# Side-chain changes in a nanobody designed against an archaeal ThiS family protein

Target, a ThiS family protein from unclassified Candidatus Bathyarchaeota: MTAYVKVLLHAAFREIAGEREILEEVGSGSTLKDILGRLGKRYGKDFNEIIDSETGEISSEVLVMVNGKSVRRTDIELRDKDTLMITVPVGGG

Starting binder, a 112-residue nanobody: EVQLVESGGGLVQAGGSLRLSCVASGIPSIGLYMAWYRQPPGNERDWVATIFGSATLYADSVKGRFTVSRDNAKNTLYLQMNSLEPEDTATYYCWDHRHRIWGQGTLVTVSS

A model of the two together, with the target as the first chain:
């Protein structure tokens, strides 16, 4: 049985990728970092900016949610039927 | 010491064009996420446009008329405003999301 996570791309990431929703295969021990790395190789350098290279955490310029909860750490394990959402926050202040 | 300074505002007749600039100083580079907002007289600050890397996003009210762009070598964000309408009258502000800073604003007045 192949496990998948659903990746929802909003705002700038939807525009860059040209896709609203994709399915990404995951295996035992697959992490958020692994999936984001795969997206960066697929869609180019703007996706590489999701992870802050100095801290290893999600960039302060990007919003990433796993199953509806905002996350900053990238070592979170992803499992079958998880939903990952990637966007930029809209609004000032 | 870190600041954003907008310029290019002024009085323009409806149908006209203006180009706003936002120059950053005191930082090595502007953020990947940069935005324009505007505050009409007596109202709240409204989102106008965002640039994130290679992507641009626009409020429905300005789509097709305004274009956001950037020149990273000059630490500058631009807003090209065409086909201006009286409803575009506002103070326009630049926002750098990485650094969480606003500019001081530049006033745009569109007369009918």
């Amino acid at each position: 049985m192949t496990a998948y996570v659903k990746v929802l791309l909003h705002a700038a990431f939807r525009e860059i990728a040209g896709e609203r929703e994709i399915l990404e295969e995951v295996g035992s021990g697959s992490t958020l970092k692994d999936i984001l790395g795969r997206l960066g190789k697929r869609y180019g350098k703007d996706f590489n900016e999701i992870i802050d290279s100095e801290t290893g955490e999600i960039s302060s310029e990007v919003l990433v949610m796993v199953n509806g909860k905002s996350v900053r750490r990238t070592d979170i394990e992803l499992r079958d039927k998880d939903t990952l959402m990637i966007t930029v926050p809209v609004g000032g202040g | 010491e870190v600041q954003l300074v907008e310029s290019g505002g002024g009085l323009v007749q409806a149908g006209g064009s203006l180009r706003l600039s936002c120059v950053a100083s005191g930082i090595p580079s502007i953020g990947l996420y940069m935005a324009w907002y505007r505050q009409p007289p007596g109202n709240e600050r409204d989102w106008v446009a965002t640039i994130f890397g290679s992507a641009t996003l626009y409020a429905d009210s300005v789509k097709g008329r305004f274009t956001v762009s950037r020149d990273n070598a000059k630490n500058t964000l631009y807003l090209q405003m065409n086909s201006l309408e009286p409803e575009d009258t506002a103070t326009y502000y630049c926002w750098d999301h990485r650094h969480r800073i606003w500019g001081q604003g530049t006033l745009v007045t569109v007369s009918s």

The target site combined a largely nonpolar patch (Ala11, Ala12, Phe13, Ile16, Val62, Val88, Pro89) with the acidic residues Glu15, Asp46, Glu49 and Glu61. The binder's CDR loops covered this surface, while its framework met the target's C-terminal tail. Numbering is sequential along each chain rather than by an antibody scheme.

All structures were computed, so every effect on binding is a prediction, not a measurement. Each trial was made on the running best, initially the starting design, and compared with it.

## 1. G31N/R98K

Binder Gly31 in CDR1 grazed target Glu61, with which Arg98 in CDR3 formed a salt bridge. Predicted binding was greatly reduced. Asn31 made no stable contact, Lys98 only brushed Glu61, and binder Leu32 lost its backbone hydrogen bond there. Lysine may be a poor substitute for arginine's broad guanidinium group, although either change could have been responsible.

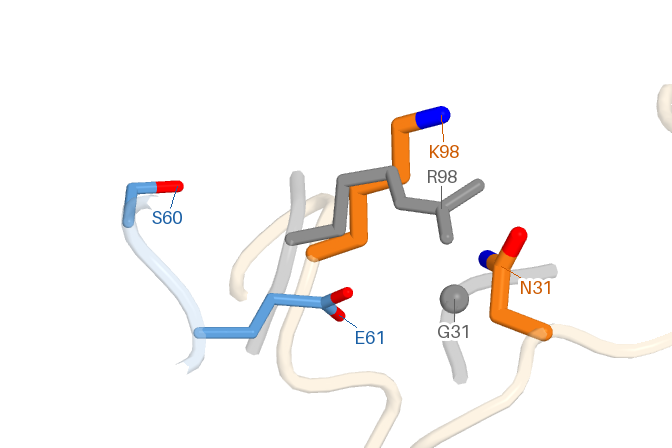
G31N/R98K near target Ser60 and Glu61, with old side chains in gray, new ones in orange and target residues in blue. The close-ups each come from a single predicted structure, whose polar contacts are dashed; the text goes by what most predictions agree on, which may be fewer bonds.

## 2. A55K/W95T

Binder Ala55 in CDR2 rested against target Ala12, Glu15 and Ile16, while Trp95 in CDR3 skimmed the tail at Gly92 and Gly93. The pair was predicted to be very harmful, and the complex could not be modeled reliably. Lysine may have been too long for alanine's niche, or removing tryptophan may have disturbed the binder itself.

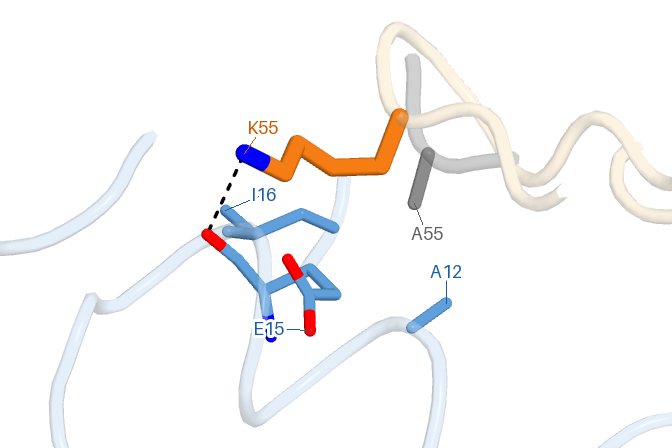
A55K beside target Ala12, Glu15 and Ile16.

## 3. G31S/F52P

Binder Gly31 lay at the edge of target Glu61, and Phe52 in CDR2 sat against target Ala12, Phe13, Val62 and Val88. This variant came out far behind in the prediction, with no dependable binding orientation. Proline probably could not cover the nonpolar patch as the aromatic ring had, though Ser31 may also have contributed.

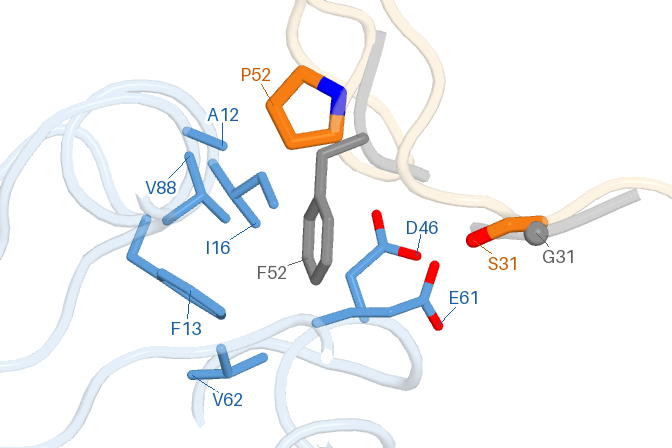
G31S/F52P overlaid on the earlier design's pose, with target Ala12, Phe13, Glu61, Val62 and Val88.

## 4. Y33M/S54R

Binder Tyr33 in CDR1 contacted target Glu61, Val88 and Pro89, hydrogen-bonding to Glu61 through its own backbone and to the backbone of Pro89 through its hydroxyl. Ser54 in CDR2 hydrogen-bonded to target Asp46 through both backbone and side chain. Predicted binding fell sharply, and the binder's placement became uncertain. Arginine might not fit serine's close-range arrangement despite its favorable charge, but methionine's effect could not be separated.

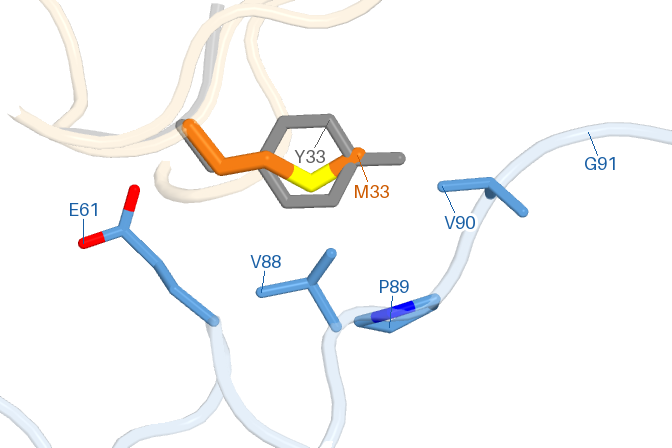
Y33M near target Glu61, Val88 and Pro89.

## 5. T56S/R100G

Binder Thr56 in CDR2 and Arg100 in CDR3 made only glancing contact with target Glu15 and Ser60, respectively. The changes were predicted to be harmful. Ser56 still brushed Glu15, and Gly100 had no stable partner. Binder Tyr33, Phe52 and Trp95 actually gained interactions with target Gly91, Glu61 and Gly92, respectively, so the contacts did not explain the decline.

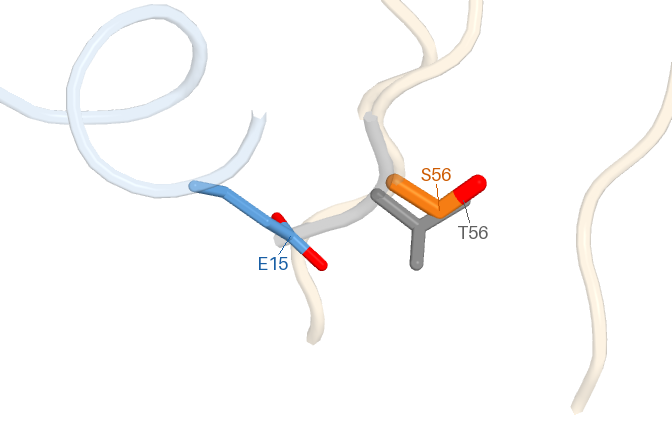
T56S beside target Glu15.

## 6. G31L

Binder Gly31, marginally in contact with target Glu61, was changed alone. Predicted binding was reduced. Leu31 found no lasting contact, and binder Leu32 and Tyr33 both lost their backbone hydrogen bonds to Glu61. Glycine probably permits a loop shape that presents this backbone to the target, consistent with the earlier Asn31 and Ser31 variants.

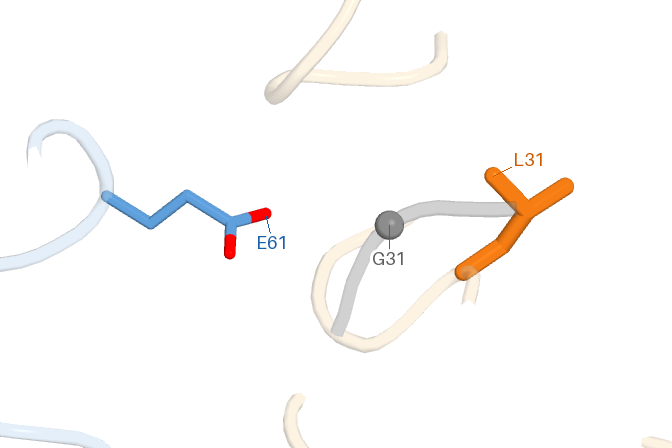
G31L near target Glu61.

## 7. L32F/R98L

Binder Leu32 in CDR1 leaned on target Glu49 and made a backbone hydrogen bond to Glu61, the salt-bridge partner of binder Arg98. The prediction put this variant far behind and gave no trustworthy complex. Leucine cannot form a salt bridge, which offered a plausible explanation, while the effect of Phe32 remained unresolved.

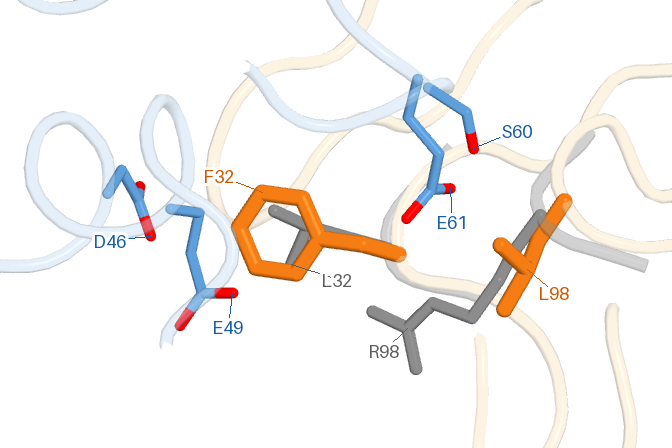
L32F/R98L near target Asp46, Glu49, Ser60 and Glu61.

## 8. Y33E

Binder Tyr33 spanned target Glu61, Val88 and Pro89. Glutamate in its place was predicted to be very harmful, leaving the binding mode undefined. A negative charge between an acidic residue and nonpolar side chains would probably incur both repulsion and the cost of shedding water.

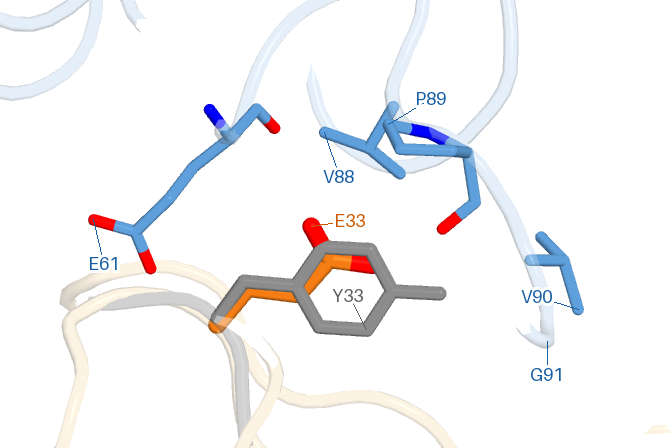
Y33E near target Glu61, Val88 and Pro89.

## 9. L57P/R100I

Binder Leu57 in CDR2 lay against target Ala11, and Arg100 brushed target Ser60. Predicted binding was much reduced, and no reliable arrangement emerged. Proline restricts the backbone and lacks an amide hydrogen, so it may have distorted the end of CDR2, although Ile100 could share the responsibility.

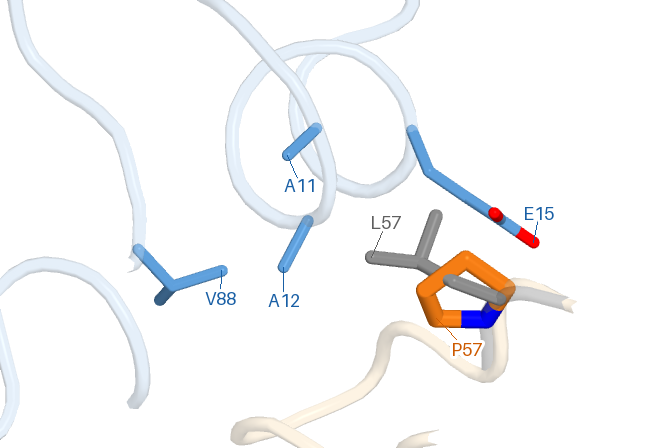
L57P overlaid on the earlier design's pose, with target Ala11, Ala12, Glu15 and Val88.

## 10. Y33F/S54D

The hydroxyl of binder Tyr33 hydrogen-bonded to the backbone of target Pro89, and that of Ser54 to target Asp46. The variant came out far behind in the prediction, without a credible docked structure. Both hydroxyls were gone, and Asp54 would have faced another carboxylate. Repulsion from Asp46 was a reasonable explanation, but neither change was isolated.

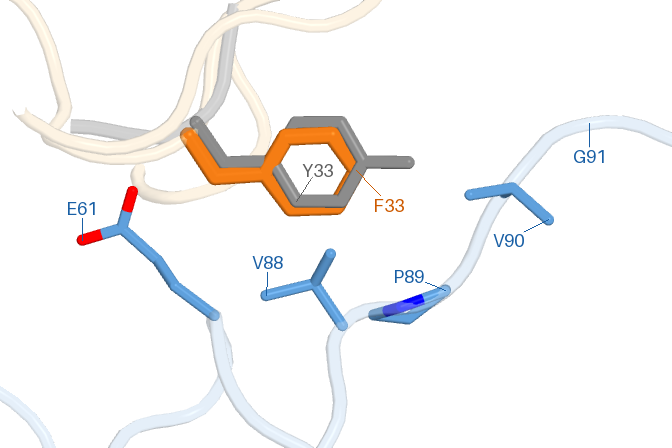
Y33F near target Glu61, Val88 and Pro89.

## 11. L32N/L57I

Binder Leu32 contacted target Glu49 and, through its backbone, Glu61, while Leu57 contacted target Ala11. Predicted binding was improved, and this variant became the running best. Asn32 kept the backbone hydrogen bond but left Glu49, which binder Phe52 now reached. Ile57 touched both Ala11 and Glu15, taking over the latter from binder Ala55. A polar residue beside the acids or a better-fitting branched side chain could each have helped.

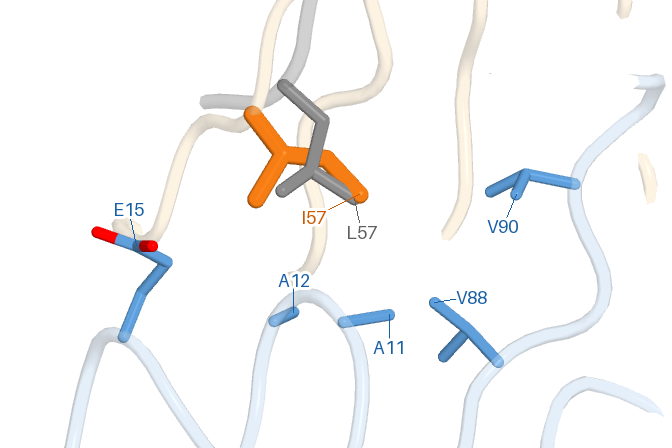
L57I near target Ala11, Ala12 and Glu15.

## 12. Y33Q/G53N

Binder Tyr33 lay across target Glu61, Val88 and Pro89, and Gly53 in CDR2 just reached target Asp46. The combination was predicted to be very harmful, and the model could not place the binder with confidence. Glutamine may have been too polar for Val88 and Pro89, or asparagine too large for the space beside Asp46.

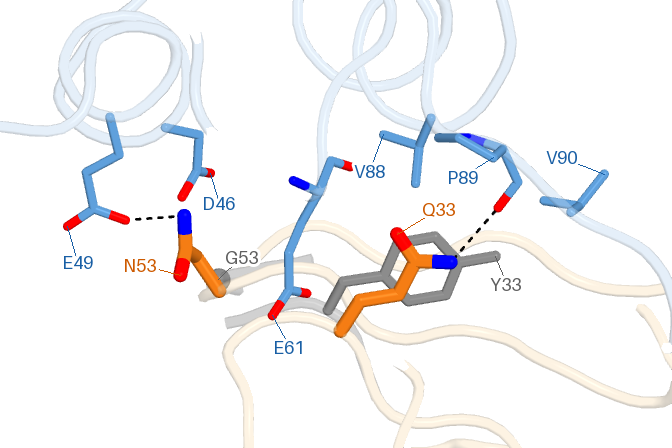
Y33Q/G53N near target Asp46, Glu49, Glu61, Val88 and Pro89.

## 13. I57T

Binder Ile57 rested on target Ala11 and Glu15. With threonine there, predicted binding dropped steeply. Thr57 lost Ala11 and only skimmed Glu15; binder Trp47 in the framework also lost target Val90, although His97 in CDR3 gained target Pro89. Threonine shares isoleucine's branching but is smaller and more polar, suggesting that this position needed nonpolar bulk.

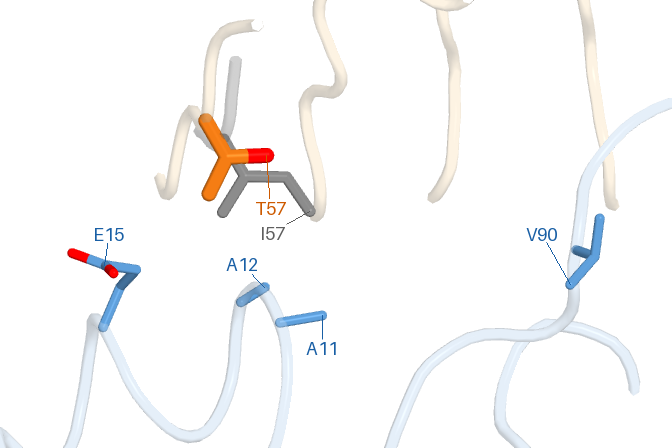
I57T near target Ala11, Ala12, Glu15 and Val90.

## 14. I30L/N32Y

In CDR1, binder Ile30 had no persistent target contact, and Asn32 offered only its backbone hydrogen bond to target Glu61. This pair came out ahead in the prediction and became the running best. Tyr32 kept that bond, lay against target Asp46 and Glu49, and hydrogen-bonded to Asp46, while Leu30 remained unengaged. The tyrosine's reach and hydroxyl plausibly helped, though an indirect contribution from Leu30 was not excluded.

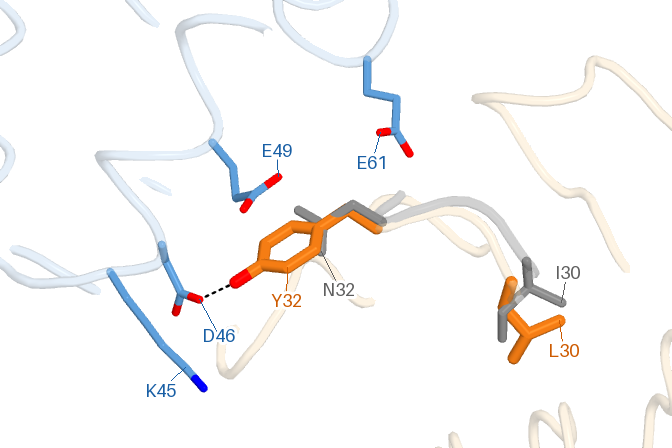
I30L/N32Y near target Lys45, Asp46, Glu49 and Glu61.

## 15. Y32K/R100K

Binder Tyr32 engaged target Asp46, Glu49 and Glu61, whereas Arg100 grazed target Ser60. Predicted binding was greatly reduced. Lys32 retained Glu49 and the backbone bond to Glu61 but lost Asp46. Lys100 made no consistent contact, and binder Phe52 lost target Ala12. Positive charge apparently did not replace the ring and hydroxyl, although the change at position 100 may also have mattered.

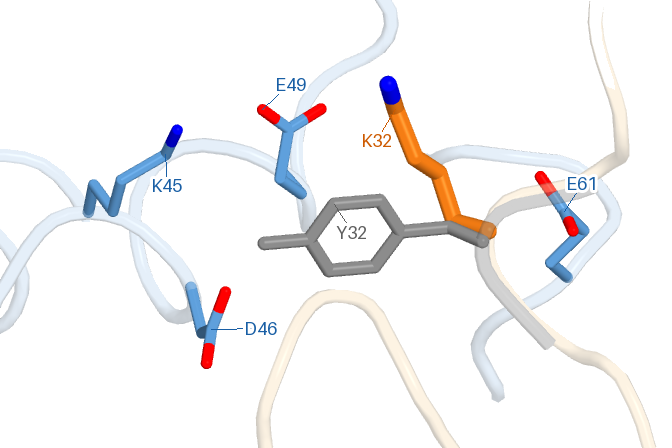
Y32K near target Lys45, Asp46, Glu49 and Glu61.

## 16. G53V/R98K

Binder Gly53 sat at the margin of target Asp46, and Arg98 was salt-bridged to target Glu61. The prediction placed the variant far behind. Val53 pressed against target Lys45, Asp46 and Glu49, while binder Tyr32 left Asp46 to hydrogen-bond with Glu49, and Phe52 lost target Ala12. Lys98 touched Glu61 but again formed no salt bridge. Crowding by valine, the missing bridge, or both probably outweighed the new contacts.

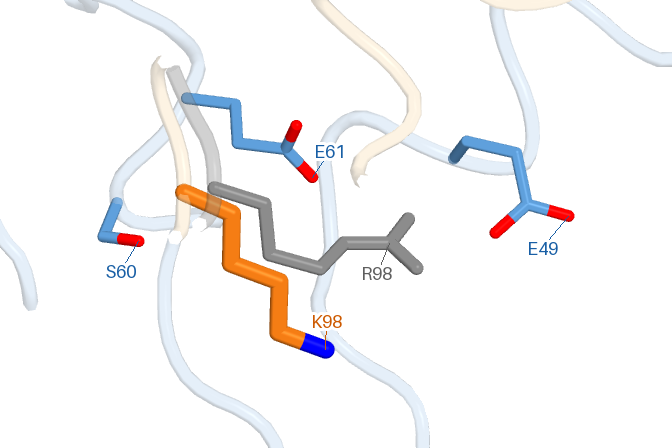
R98K near target Glu49, Ser60 and Glu61.

## 17. G53E

Binder Gly53, lightly touching target Asp46, was the only residue changed. Glutamate was predicted to be very harmful, and no convincing complex was obtained. It would have added both bulk and like charge beside Asp46. Together with the Asn53 and Val53 variants, this suggested little room for a side chain, or a turn that depended on glycine.

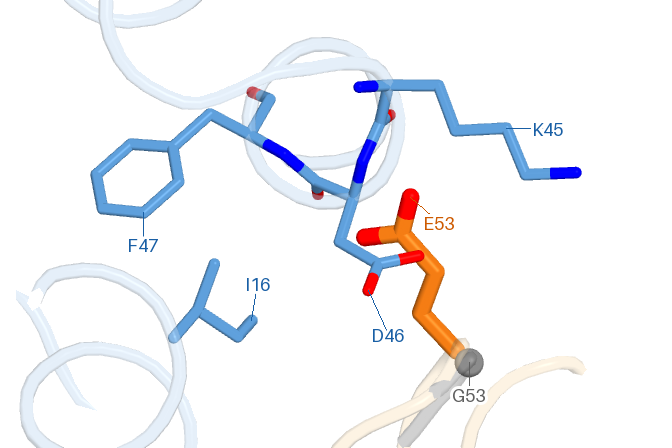
G53E overlaid on the earlier design's pose, with target Ile16, Lys45, Asp46 and Phe47.

## 18. Y33L

Binder Tyr33 contacted target Glu61, Val88 and Pro89, with hydrogen bonds to Glu61 and the Pro89 backbone. Leucine was predicted to be helpful and was carried forward. Leu33 gave up the bond to Pro89 but kept the other interactions. Binder Phe52 gained target Asp46, and His97 recovered a hydrogen bond to the backbone of target Ser60. The hydroxyl was therefore dispensable, and a compact, branched nonpolar side chain may have let neighboring residues settle more closely.

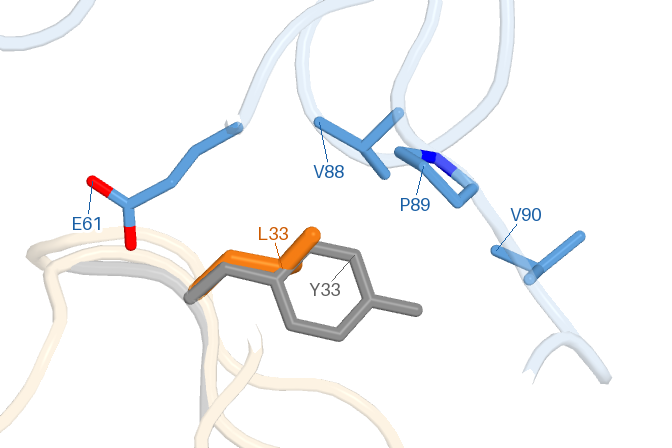
Y33L near target Glu61, Val88, Pro89 and Val90.

## The best design

The trial 18 variant was the best overall, carrying I30L/L32Y/Y33L/L57I relative to the start. Its predicted binding was greatly improved over the starting design, and its interface was modeled with confidence.

Final binder: EVQLVESGGGLVQAGGSLRLSCVASGIPSLGYLMAWYRQPPGNERDWVATIFGSATIYADSVKGRFTVSRDNAKNTLYLQMNSLEPEDTATYYCWDHRHRIWGQGTLVTVSS

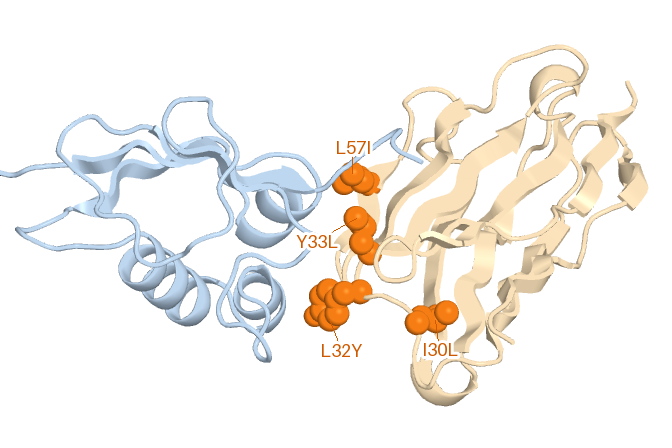
The whole final complex, with the target in pale blue, the binder in pale orange and side chains that differ from the start as orange spheres.

## What the predictions favor for this target

The predictions favored nonpolar side chains over the target's hydrophobic patch. Binder Phe52 covered target Ala12, Phe13, Val62 and Val88, and the small Ala55 fitted against Ala12 and Ile16. Aliphatic bulk suited binder position 57, with isoleucine on target Ala11, and position 33, with leucine on target Val88 and Pro89.

At the acidic residues, they favored well-placed hydrogen-bond donors. Binder Tyr32 and Ser54 engaged target Asp46. Target Glu61 was held by the backbone of binder residues 32 and 33 and by a salt bridge from Arg98, with His97 alongside bonding to target Ser60.

The clearest things to avoid were glutamate at binder position 33 or 53, leucine at 31 and threonine at 57, each predicted to be harmful alone. Every variant that replaced Gly31, Gly53, Ser54, Arg98 or Arg100, or introduced proline into CDR2, also came out behind in the prediction, though mostly alongside another change. Despite the site's acidity, no variant with a new lysine or arginine was favored, suggesting that fit mattered more than charge alone.